# A Nanobody Interface on a Carboxypeptidase Regulatory-Like Domain

## The target and its site

The target was a carboxypeptidase regulatory-like domain-containing protein from Candidatus Kaiserbacteria, and the sequence used may cover only one domain of it.

Target sequence: MSPIRYKPLLLPRLVKIGAISTALLLSVWYVGFQARFIIEGPRVVLSPEPAVVYKDRVVTLNGTATNITALSINGRPIATDPEGNFSEPVVLENGYTIMSIDARDRYGRAVHIERPLVFMPDDSSATGELSLSK

The binder was a nanobody, a single antibody domain that usually contacts its target through three loops, CDR1, CDR2 and CDR3.

Starting nanobody: QVQLVESGGGSVQAGGSLRLSCAASGSIYSIVAMGWYRQAPGKQRELVAAILSDGTTVYADFVKGRFTISRDNAKNTVYLQMNSLKPEDTAVYYCKADVRRRPYDRHGYDYWGQGTQVTVSS

Structure prediction before any mutation:
């Protein structure tokens, strides 16, 4: 009496070991792939870089902020577009101001950027109200 | 606490010179910027000169060439050498500093001196 030919699982232990090993490798890959978002910190780049001296009281700061949940300029929350771009007008006082840009990611990691900005009107012609007729 | 002490003000005849000093003292980790402002009676306070942490100097157009700002980092002191003084330079001169008090401070804080009078007579 010849034994019934066993299906290709004659070594089911090897198939089980292979399946477990594959599942472990996929799990490690999935965890590693997800962990890279944790490894990448928040990033803020000003583009273009602001000048040091301005003749206009209102200066627009432009840049990109990626991997963030919060972004602020001098403590004031600002928003980005879906691609991470921001464009924020700031009003300078006569003289120098240190602009602080702060961002945080979902894990509380932060990036901090400071830029000195100096507003010096050409002449003390800013003695009256802003010429709204212009 | 951080304190700014101004000195060197006073009265001088037109064409004369004065040297203002502003010493910062207290809990100072680093100074981001220091500068001089002035306010004449009936006018708004205006920047005269500033020196940034990288050594960059900035001068208002009305004082360029007559005044020189400098800094002694060892003493946390800024100087304003004022030459060829004019009666129009008569004002109270204020020192301003943007100071970090701790290494882990995320930004500096602005401190002002009490002001020193400069009077230029013709």
């Amino acid at each position: 009496m010849s034994p019934i030919r066993y299906k290709p699982l004659l070594l089911p232990r090897l198939v089980k070991i292979g399946a477990i090993s594959t599942a472990l490798l996929l799990s490690v890959w999935y965890v590693g792939f997800q962990a890279r978002f944790i490894i990448e910190g928040p990033r803020v780049v000003l583009s273009p870089e602001p000048a040091v001296v301005y003749k206009d009281r209102v200066v627009t700061l432009n840049g990109t902020a990626t991997n963030i949940t919060a972004l602020s300029i001098n403590g004031r929350p600002i928003a980005t577009d879906p691609e991470g771009n921001f464009s924020e007008p700031v009003v300078l006082e006569n003289g120098y101001t240190i602009m602080s840009i702060d961002a945080r990611d979902r894990y509380g990691r932060a990036v901090h950027i400071e830029r000195p900005l100096v507003f010096m009107p050409d002449d003390s012609s800013a003695t009256g109200e802003l010429s709204l007729s212009k | 606490q951080v304190q700014l002490v101004e000195s060197g003000g006073g009265s001088v005849q037109a064409g004369g010179s004065l040297r203002l000093s502003c010493a910062a003292s207290g809990s100072i980790y680093s100074i981001v910027a220091m500068g001089w402002y002035r306010q004449a009676p009936g006018k708004q306070r205006e920047l005269v000169a500033a020196i940034l942490s990288d050594g960059t100097t900035v001068y208002a157009d009305f004082v360029k060439g007559r005044f020189t700002i400098s800094r002694d980092n060892a003493k946390n002191t800024v100087y304003l050498q004022m030459n060829s003084l004019k009666p129009e330079d008569t004002a109270v001169y204020y020192c301003k500093a943007d100071v970090r008090r701790r290494p882990y401070d995320r930004h500096g804080y602005d401190y002002w001196g009490q002001g020193t009078q400069v009077t230029v007579s013709s």

Residues in both chains are numbered sequentially along the sequences shown, not by an antibody scheme. Structures and outcomes alike were computed, not measured: every effect reported here rests on how a structure prediction model scored the interface.

The site was built mainly from target strands. Tyr96, Ile98, Ser100 and Asp102 lay along one stretch, and His112, Glu114, Pro116 and Val118 along another. Loop residues, among them Val52, Val53, Gly95 and Met120, bordered them. The surface therefore offered an aromatic ring, greasy patches and two acids, Asp102 and Glu114.

In the starting model, much of the nanobody gathered around target Tyr96. Ala33 of CDR1 and Ala50 of CDR2 packed against it, framework Tyr37 bonded to its backbone through its side chain, and Lys96 of CDR3 hydrogen-bonded to it through both backbone and side chain. Val32 and Asp98 touched target Ile98. Leu52 met Pro116, while Val58 and framework Leu47 covered the Met120 end. Arg100 and Arg106 formed salt bridges with Glu114 and Asp102.

## CDR3 and CDR1 around target Tyr96

The first mutant carried K96Y + A97Y, two neighboring substitutions in CDR3. It was inferior by the score, and the starting nanobody remained the working design. Lys96 had held target Tyr96 by packing and hydrogen bonds, with Ala97 just within reach of the same residue. The mutant's modelled placement was too uncertain to show what replaced those contacts. Perhaps two bulky rings were too large for this close-fitting stretch, though the pair cannot be separated.

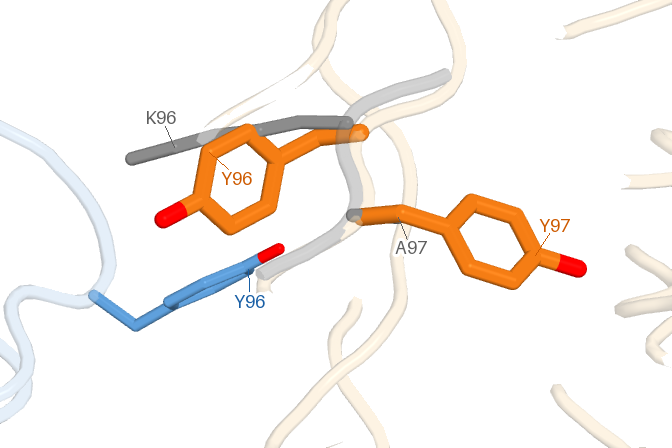
K96Y + A97Y laid onto the earlier design's pose near target Tyr96, with old side chains gray, new ones orange and target residues blue. In every panel, a dashed line is a polar contact in that particular model; the description keeps to bonds found in a majority of the models.

The next mutant joined A33W in CDR1 to D98F in CDR3. Predicted binding was reduced, so neither substitution was kept. Ala33 had packed on target Tyr96 and Asp98 on target Ile98; for the aromatic replacements, no dependable contacts could be read. Size is a plausible difficulty, since both new side chains were much larger, but the result doesn't say which one mattered.

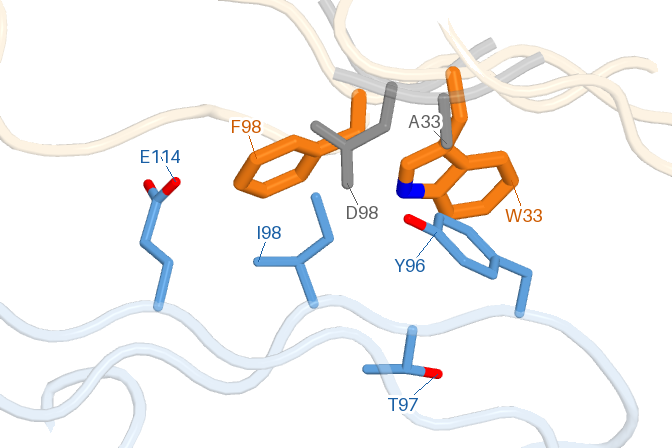
A33W + D98F near target residues Tyr96, Thr97, Ile98 and Glu114.

G35E then placed an acidic side chain at the end of CDR1. This mutant ranked lower than the working design, which stayed as it was. Gly35 had made only a marginal contact with target Tyr96, and the model could not settle where the glutamate would sit. Glycine has no side chain, so the likely problem was bulk where there had been none.

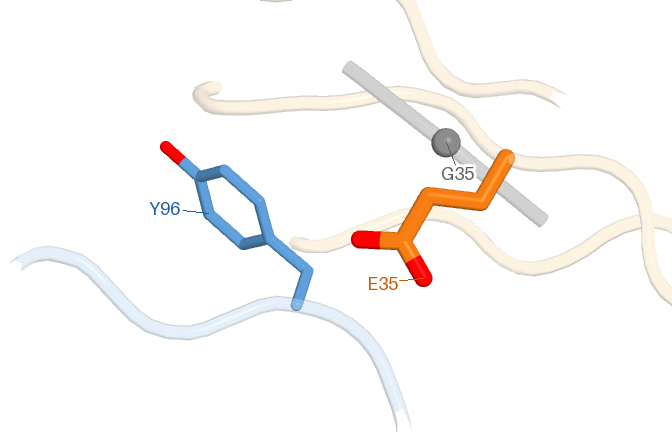
G35E near target Tyr96.

## CDR2 and CDR3, from Val118 to Ile98

The mutant V58I + D98N changed one residue in CDR2 and one in CDR3. Its computed binding went up by a large margin, and both substitutions were carried forward. Ile58 kept its packing on target Val118, while Asn98 still packed on target Ile98. The pose shifted as well: Val32 now reached Glu114, Leu47 touched Tyr96, and His107 met Asn74. One possible contribution is that asparagine removed a negative charge beside a greasy isoleucine, but the two substitutions came together and cannot be credited separately.

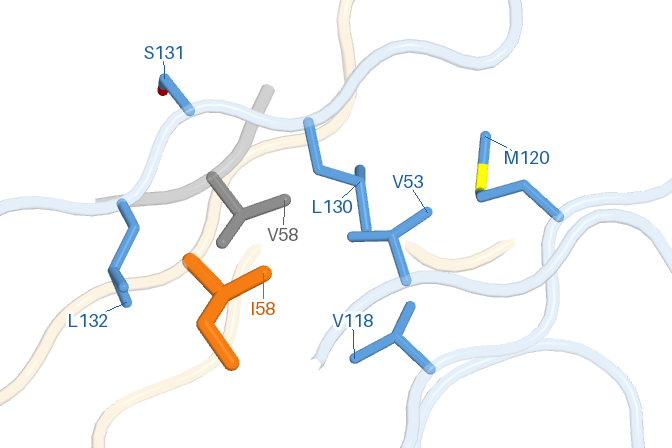
V58I near target residues Val53, Val118, Met120, Leu130, Ser131 and Leu132.

## CDR1 and CDR2 beside target Tyr96

M34W enlarged a CDR1 residue. Predicted binding was essentially unchanged, and the working design kept Met34. Both the methionine and the tryptophan only grazed target Tyr96. Around them the pose moved: Ala33 gained a backbone hydrogen bond to Tyr96 and Ile58 gained packing on Val53, but Val32 lost Glu114 and Ala33 lost Ile98. These gains and losses may have offset one another.

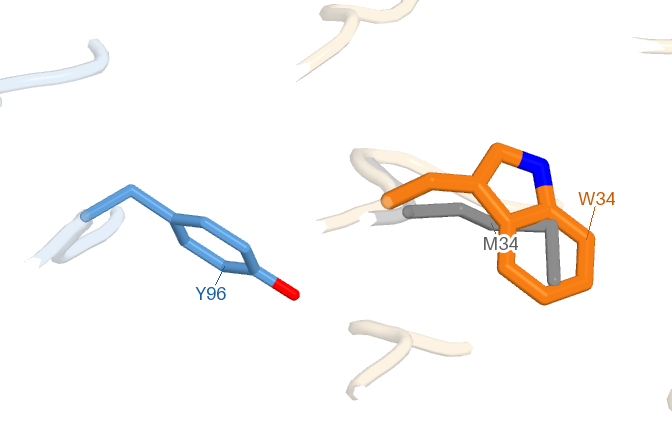
M34W, with the old binder laid onto the new pose, near target Tyr96.

A50D put an acid in CDR2. The substitution was predicted to be strongly harmful and was dropped. Ala50 had packed its small, apolar side chain on target Tyr96, whereas the aspartate's position could not be modelled with confidence. A charged group is costly to press against an aromatic, largely apolar contact, which is the likeliest explanation.

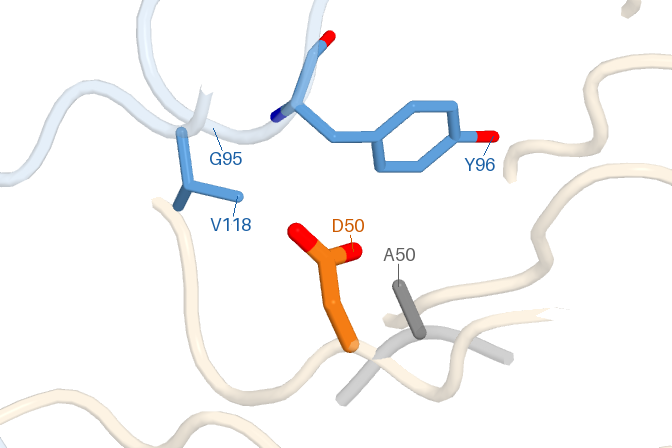
A50D near target residues Gly95, Tyr96 and Val118.

G35K returned to the glycine of CDR1, this time with a basic side chain. It was far inferior by the score, and Gly35 was retained. The slight contact with target Tyr96 gave way to an unreliable placement. Acidic and basic replacements had now both lowered the prediction here, which points to size rather than the sign of the charge.

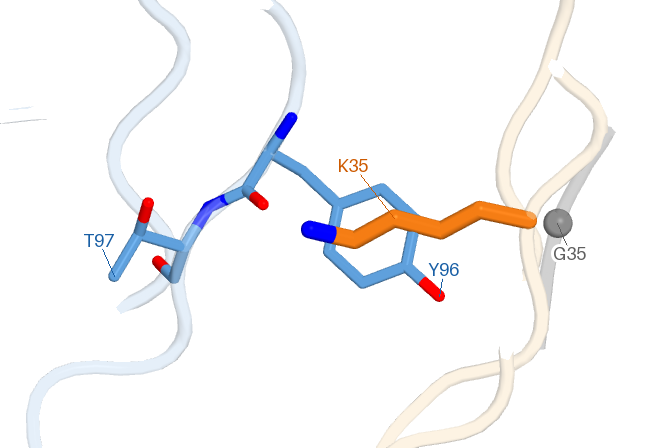
G35K laid onto the earlier design's pose near target residues Tyr96 and Thr97.

## The outer parts of CDR2 and CDR3

The next mutant paired T57N in CDR2 with N98S in CDR3. Its computed binding went down, and the working design was not altered. Residue 57 had no steady contact with the target before or after. At position 98, the packing of Asn98 on target Ile98 was replaced by a slight touch of Ser98 on Tyr96. Val32 also lost Glu114, although nanobody Asp61 gained a salt bridge with target Lys55. The shorter serine may have left Ile98 less well covered, but the pairing keeps that tentative.

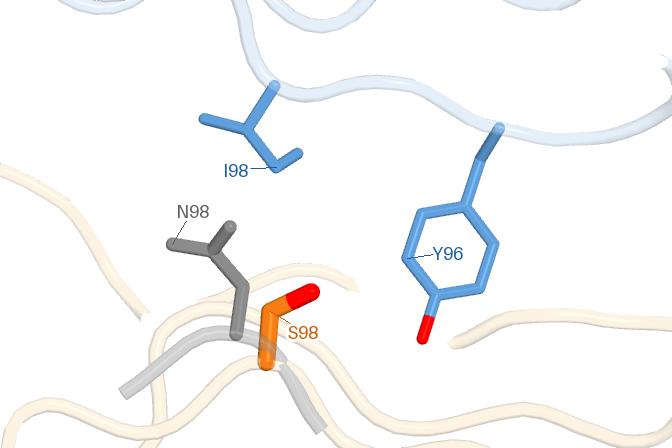
N98S near target residues Tyr96 and Ile98.

D54T swapped an acid for a small polar residue in CDR2. By the score it was harmless, neither better nor worse in any meaningful way, and Asp54 stayed. Neither side chain held a steady target contact, so a neutral result is unsurprising, even though the pose shifted.

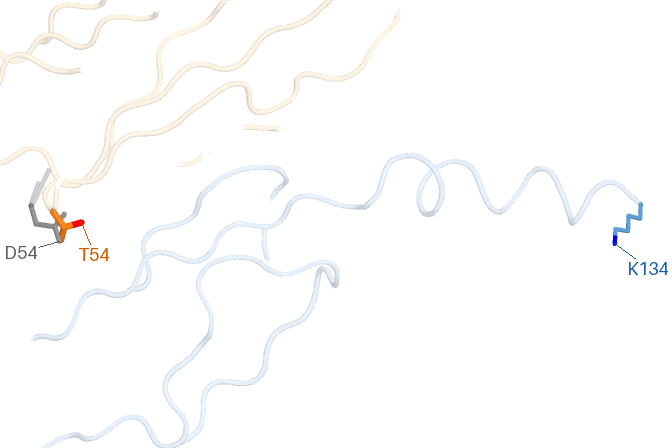
D54T near target Lys134.

L52R + I58L altered two CDR2 residues at once. The mutant ranked far lower, and both changes were discarded. Leu52 had packed on target Pro116 and Ile58 on Val118, but the model offered no trustworthy position for either replacement. Setting a charged arginine against a greasy proline is one likely cost. How much the subtler change from isoleucine to leucine contributed is unknown.

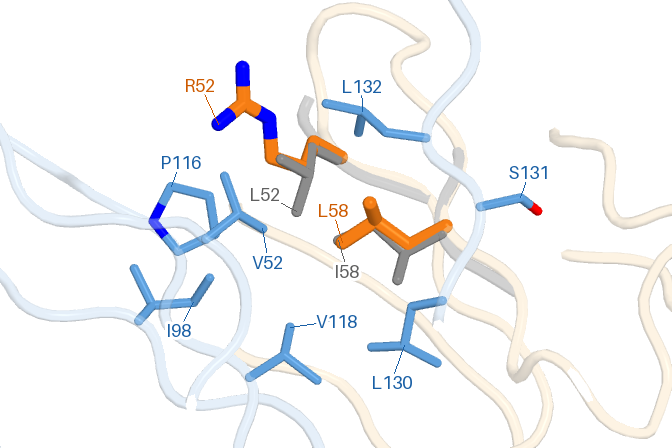
I58L + L52R laid onto the earlier design's pose near target residues Val52, Ile98, Pro116, Val118, Leu130, Ser131 and Leu132.

## CDR3 near target Asp102

R106P replaced a long basic residue of CDR3 with a compact, uncharged one. Predicted binding was unchanged, so the working design kept Arg106. In that design the arginine packed on target Asp102 but also sat close to target Arg104, which carries the same charge. Pro106 still packed on Asp102. Losing an attraction and a repulsion together may explain the even result.

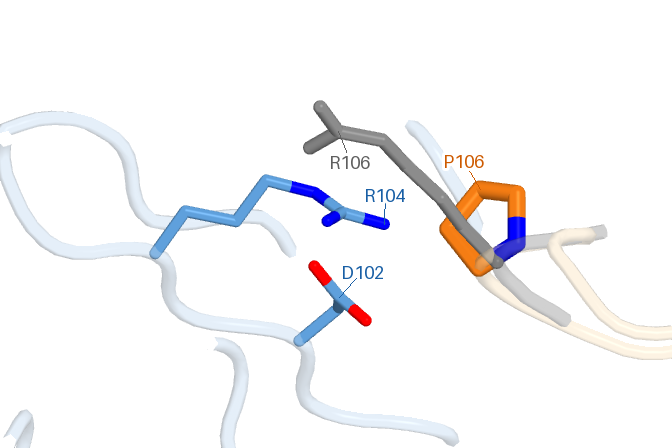
R106P near target residues Asp102 and Arg104.

## CDR1 between target Tyr96 and Glu114

G35N tested a neutral polar side chain at the CDR1 glycine. It was predicted to be severely harmful, and the glycine was kept. Once more the marginal contact with target Tyr96 was followed by a pose too doubtful to interpret. Because asparagine is uncharged, charge alone cannot account for the losses at this position; added bulk fits all three replacements.

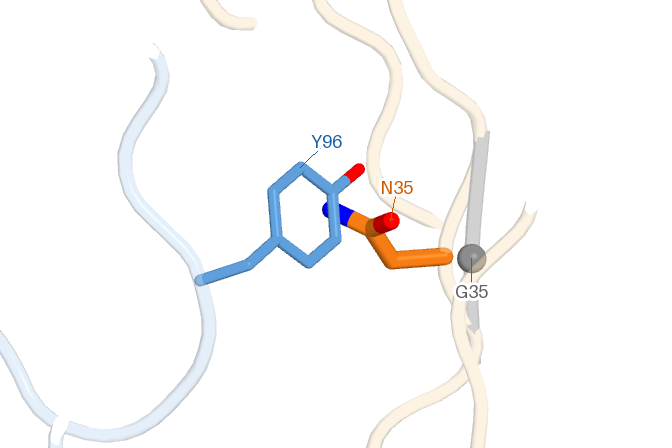
G35N laid onto the earlier design's pose near target Tyr96.

V32K exchanged a greasy CDR1 residue for a basic one. The mutant was superior by the score, and Lys32 joined the working design. Val32 had already packed on target Ile98 and Glu114. Lys32 kept both contacts and added a salt bridge with Glu114, while Gly35 gained a backbone hydrogen bond to Tyr96. Opposite charges attract, so the new salt bridge is a reasonable source of the predicted gain.

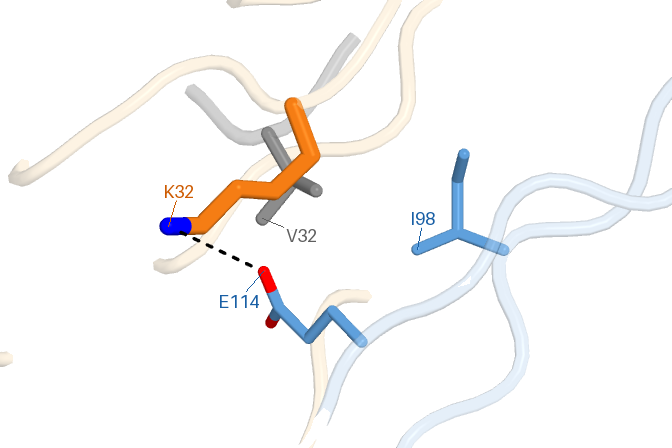
V32K near target residues Ile98 and Glu114.

## CDR3, from target Tyr96 to His112

R106P was then tried again, now in a design carrying Lys32. This time predicted binding was improved, and Pro106 was carried forward. Arg106 had packed on target Asp102, near the like-charged Arg104; Pro106 packed on His112 instead. The pose shifted, His107 gained a hydrogen bond to Asp102, and Ile58 added Val53 and Met120 to its contacts. In exchange, Arg100 lost its salt bridge with Glu114 and His107 lost Asn74. Relief from the like charge may have helped, but the earlier neutral result shows that the effect depended on the surrounding design.

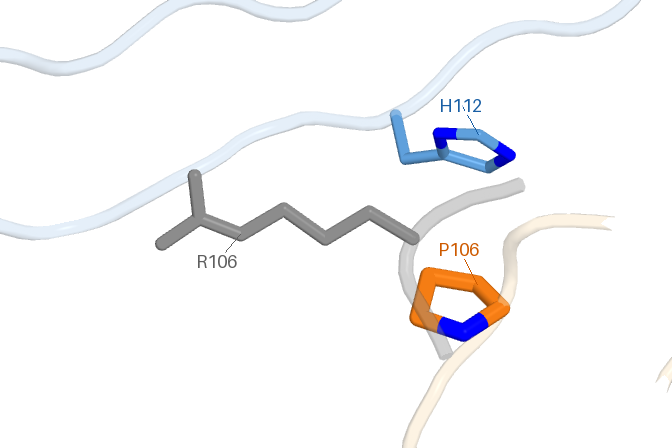
R106P, with the old binder laid onto the new pose, near target His112.

N98I made a polar CDR3 position greasy. It ranked level with the working design, and Asn98 was retained. Asn98 packed on target Ile98, while Ile98 of the mutant nanobody packed on target Tyr96, Thr97 and Ile98. The wider contact brought no predicted advantage, and the contacts alone don't explain why.

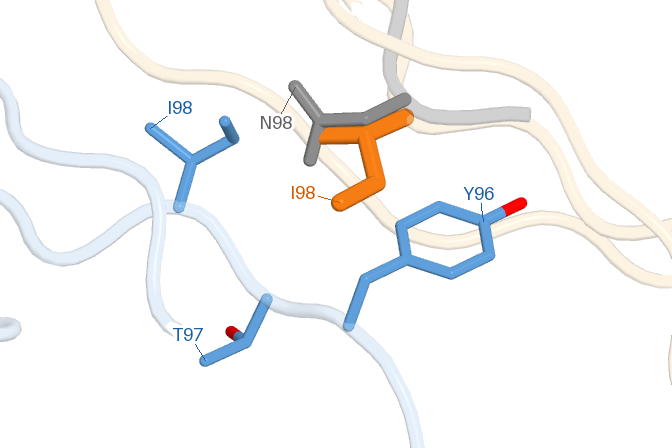
N98I near target residues Tyr96, Thr97 and Ile98.

A97K lengthened a small CDR3 residue and gave it a charge. Computed binding went down, and Ala97 stayed. Both side chains barely met target Tyr96, so the visible differences lay elsewhere: Arg100 regained a salt bridge with Glu114, but Pro106 lost His112, and His107 lost both Asp102 and His112. The larger side chain may have disturbed the loop, at a cost the regained salt bridge did not cover.

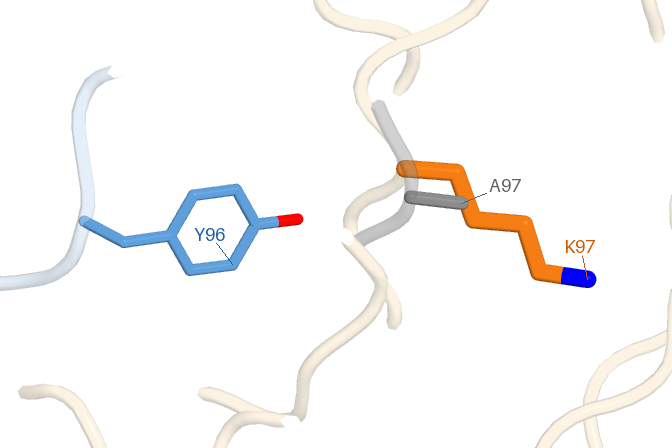
A97K near target Tyr96.

P106Q substituted a longer, polar side chain for the proline. The mutant was inferior by the score, and Pro106 was kept. Packing moved from target His112 to Asp102 as the pose shifted. His107 lost its hydrogen bond to Asp102 and its packing on His112, regaining only Asn74, while Ile58 lost Val53. Glutamine is also uncharged, so removing the arginine's charge was evidently not all that mattered here; the lost His107 contacts may account for the drop.

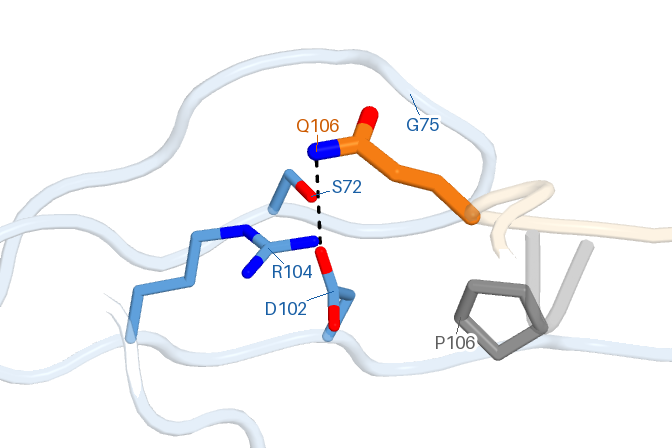
P106Q, with the old binder laid onto the new pose, near target residues Ser72, Gly75, Asp102 and Arg104.

## CDR2 and CDR3 changed together

I58F + N98D combined a larger aromatic residue in CDR2 with an acid in CDR3. Predicted binding was greatly reduced, and neither change was adopted. Ile58 had packed on target Val53, Val118 and Met120, whereas Phe58 reached only Val52. Asp98 still packed on Ile98. Arg100 gained a hydrogen bond to Ser100 and a salt bridge with Glu114, but Pro106 and His107 lost their contacts with His112 and Asp102. The bulkier ring probably fitted the greasy patch poorly, though the share due to Asp98 is unresolved.

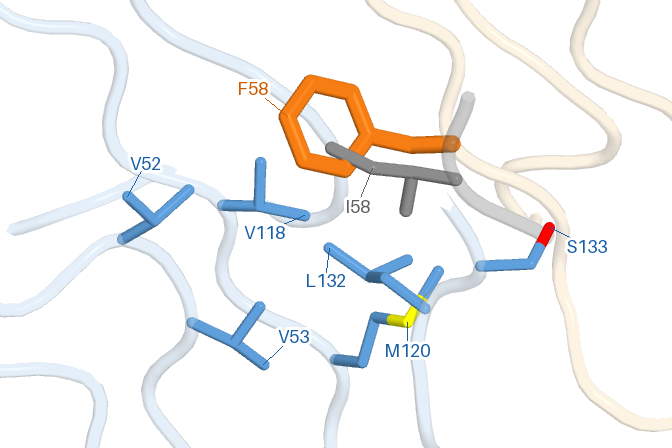
I58F near target residues Val52, Val53, Val118, Met120, Leu132 and Ser133.

## The complete design

The best-ranked design was the working design containing V32K, V58I, D98N and R106P, predicted to be far superior to the starting nanobody.

Final nanobody: QVQLVESGGGSVQAGGSLRLSCAASGSIYSIKAMGWYRQAPGKQRELVAAILSDGTTIYADFVKGRFTISRDNAKNTVYLQMNSLKPEDTAVYYCKANVRRRPYDPHGYDYWGQGTQVTVSS

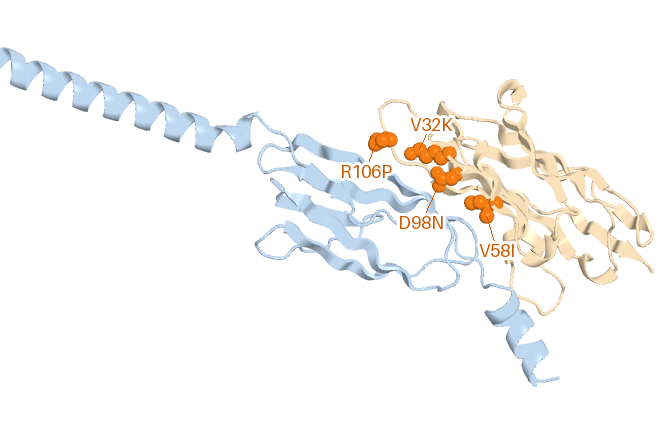
The whole final complex, with the target pale blue, the binder pale orange and the side chains that differ from the start shown as orange spheres.

## What this target wants from a binder

The predictions favored a close fit around target Tyr96. Ala33, Ala50, Tyr37 and Lys96 of the nanobody supplied it in the final model, and Gly35 left room beside it. Every side chain tried at position 35, whether acidic, basic or neutral, lowered the prediction, so glycine is the favored choice. Position 50 favored a small, apolar residue over an acid. Large aromatics at 33, 96 and 97 appeared only in losing pairs, which argues for caution rather than a firm rule, although lysine at 97 was also unfavorable by itself.

Across the greasy patch of Val53, Val118 and Met120, a medium-sized aliphatic residue at position 58 was favored. Isoleucine was present in the strongest designs, but its own share of the gain was never isolated, nor was the harm from leucine or phenylalanine. Leucine at 52 suited Pro116, and arginine there is best avoided, with the same reservation.

Charge was predicted to pay where it met its opposite: Lys32 against Glu114 was the clearest case. At position 98, asparagine and isoleucine scored alike, while serine, aspartate and phenylalanine appeared in weaker combinations. At 106, proline was favored once Lys32 was in place, alongside His107 contacts with Asp102 and His112; glutamine was not an equal substitute. Positions 34 and 54 tolerated the single changes tried, so they offered little predicted leverage. Overall, the predictions favor small residues around Tyr96, aliphatic ones over the greasy patch, and a basic residue facing Glu114.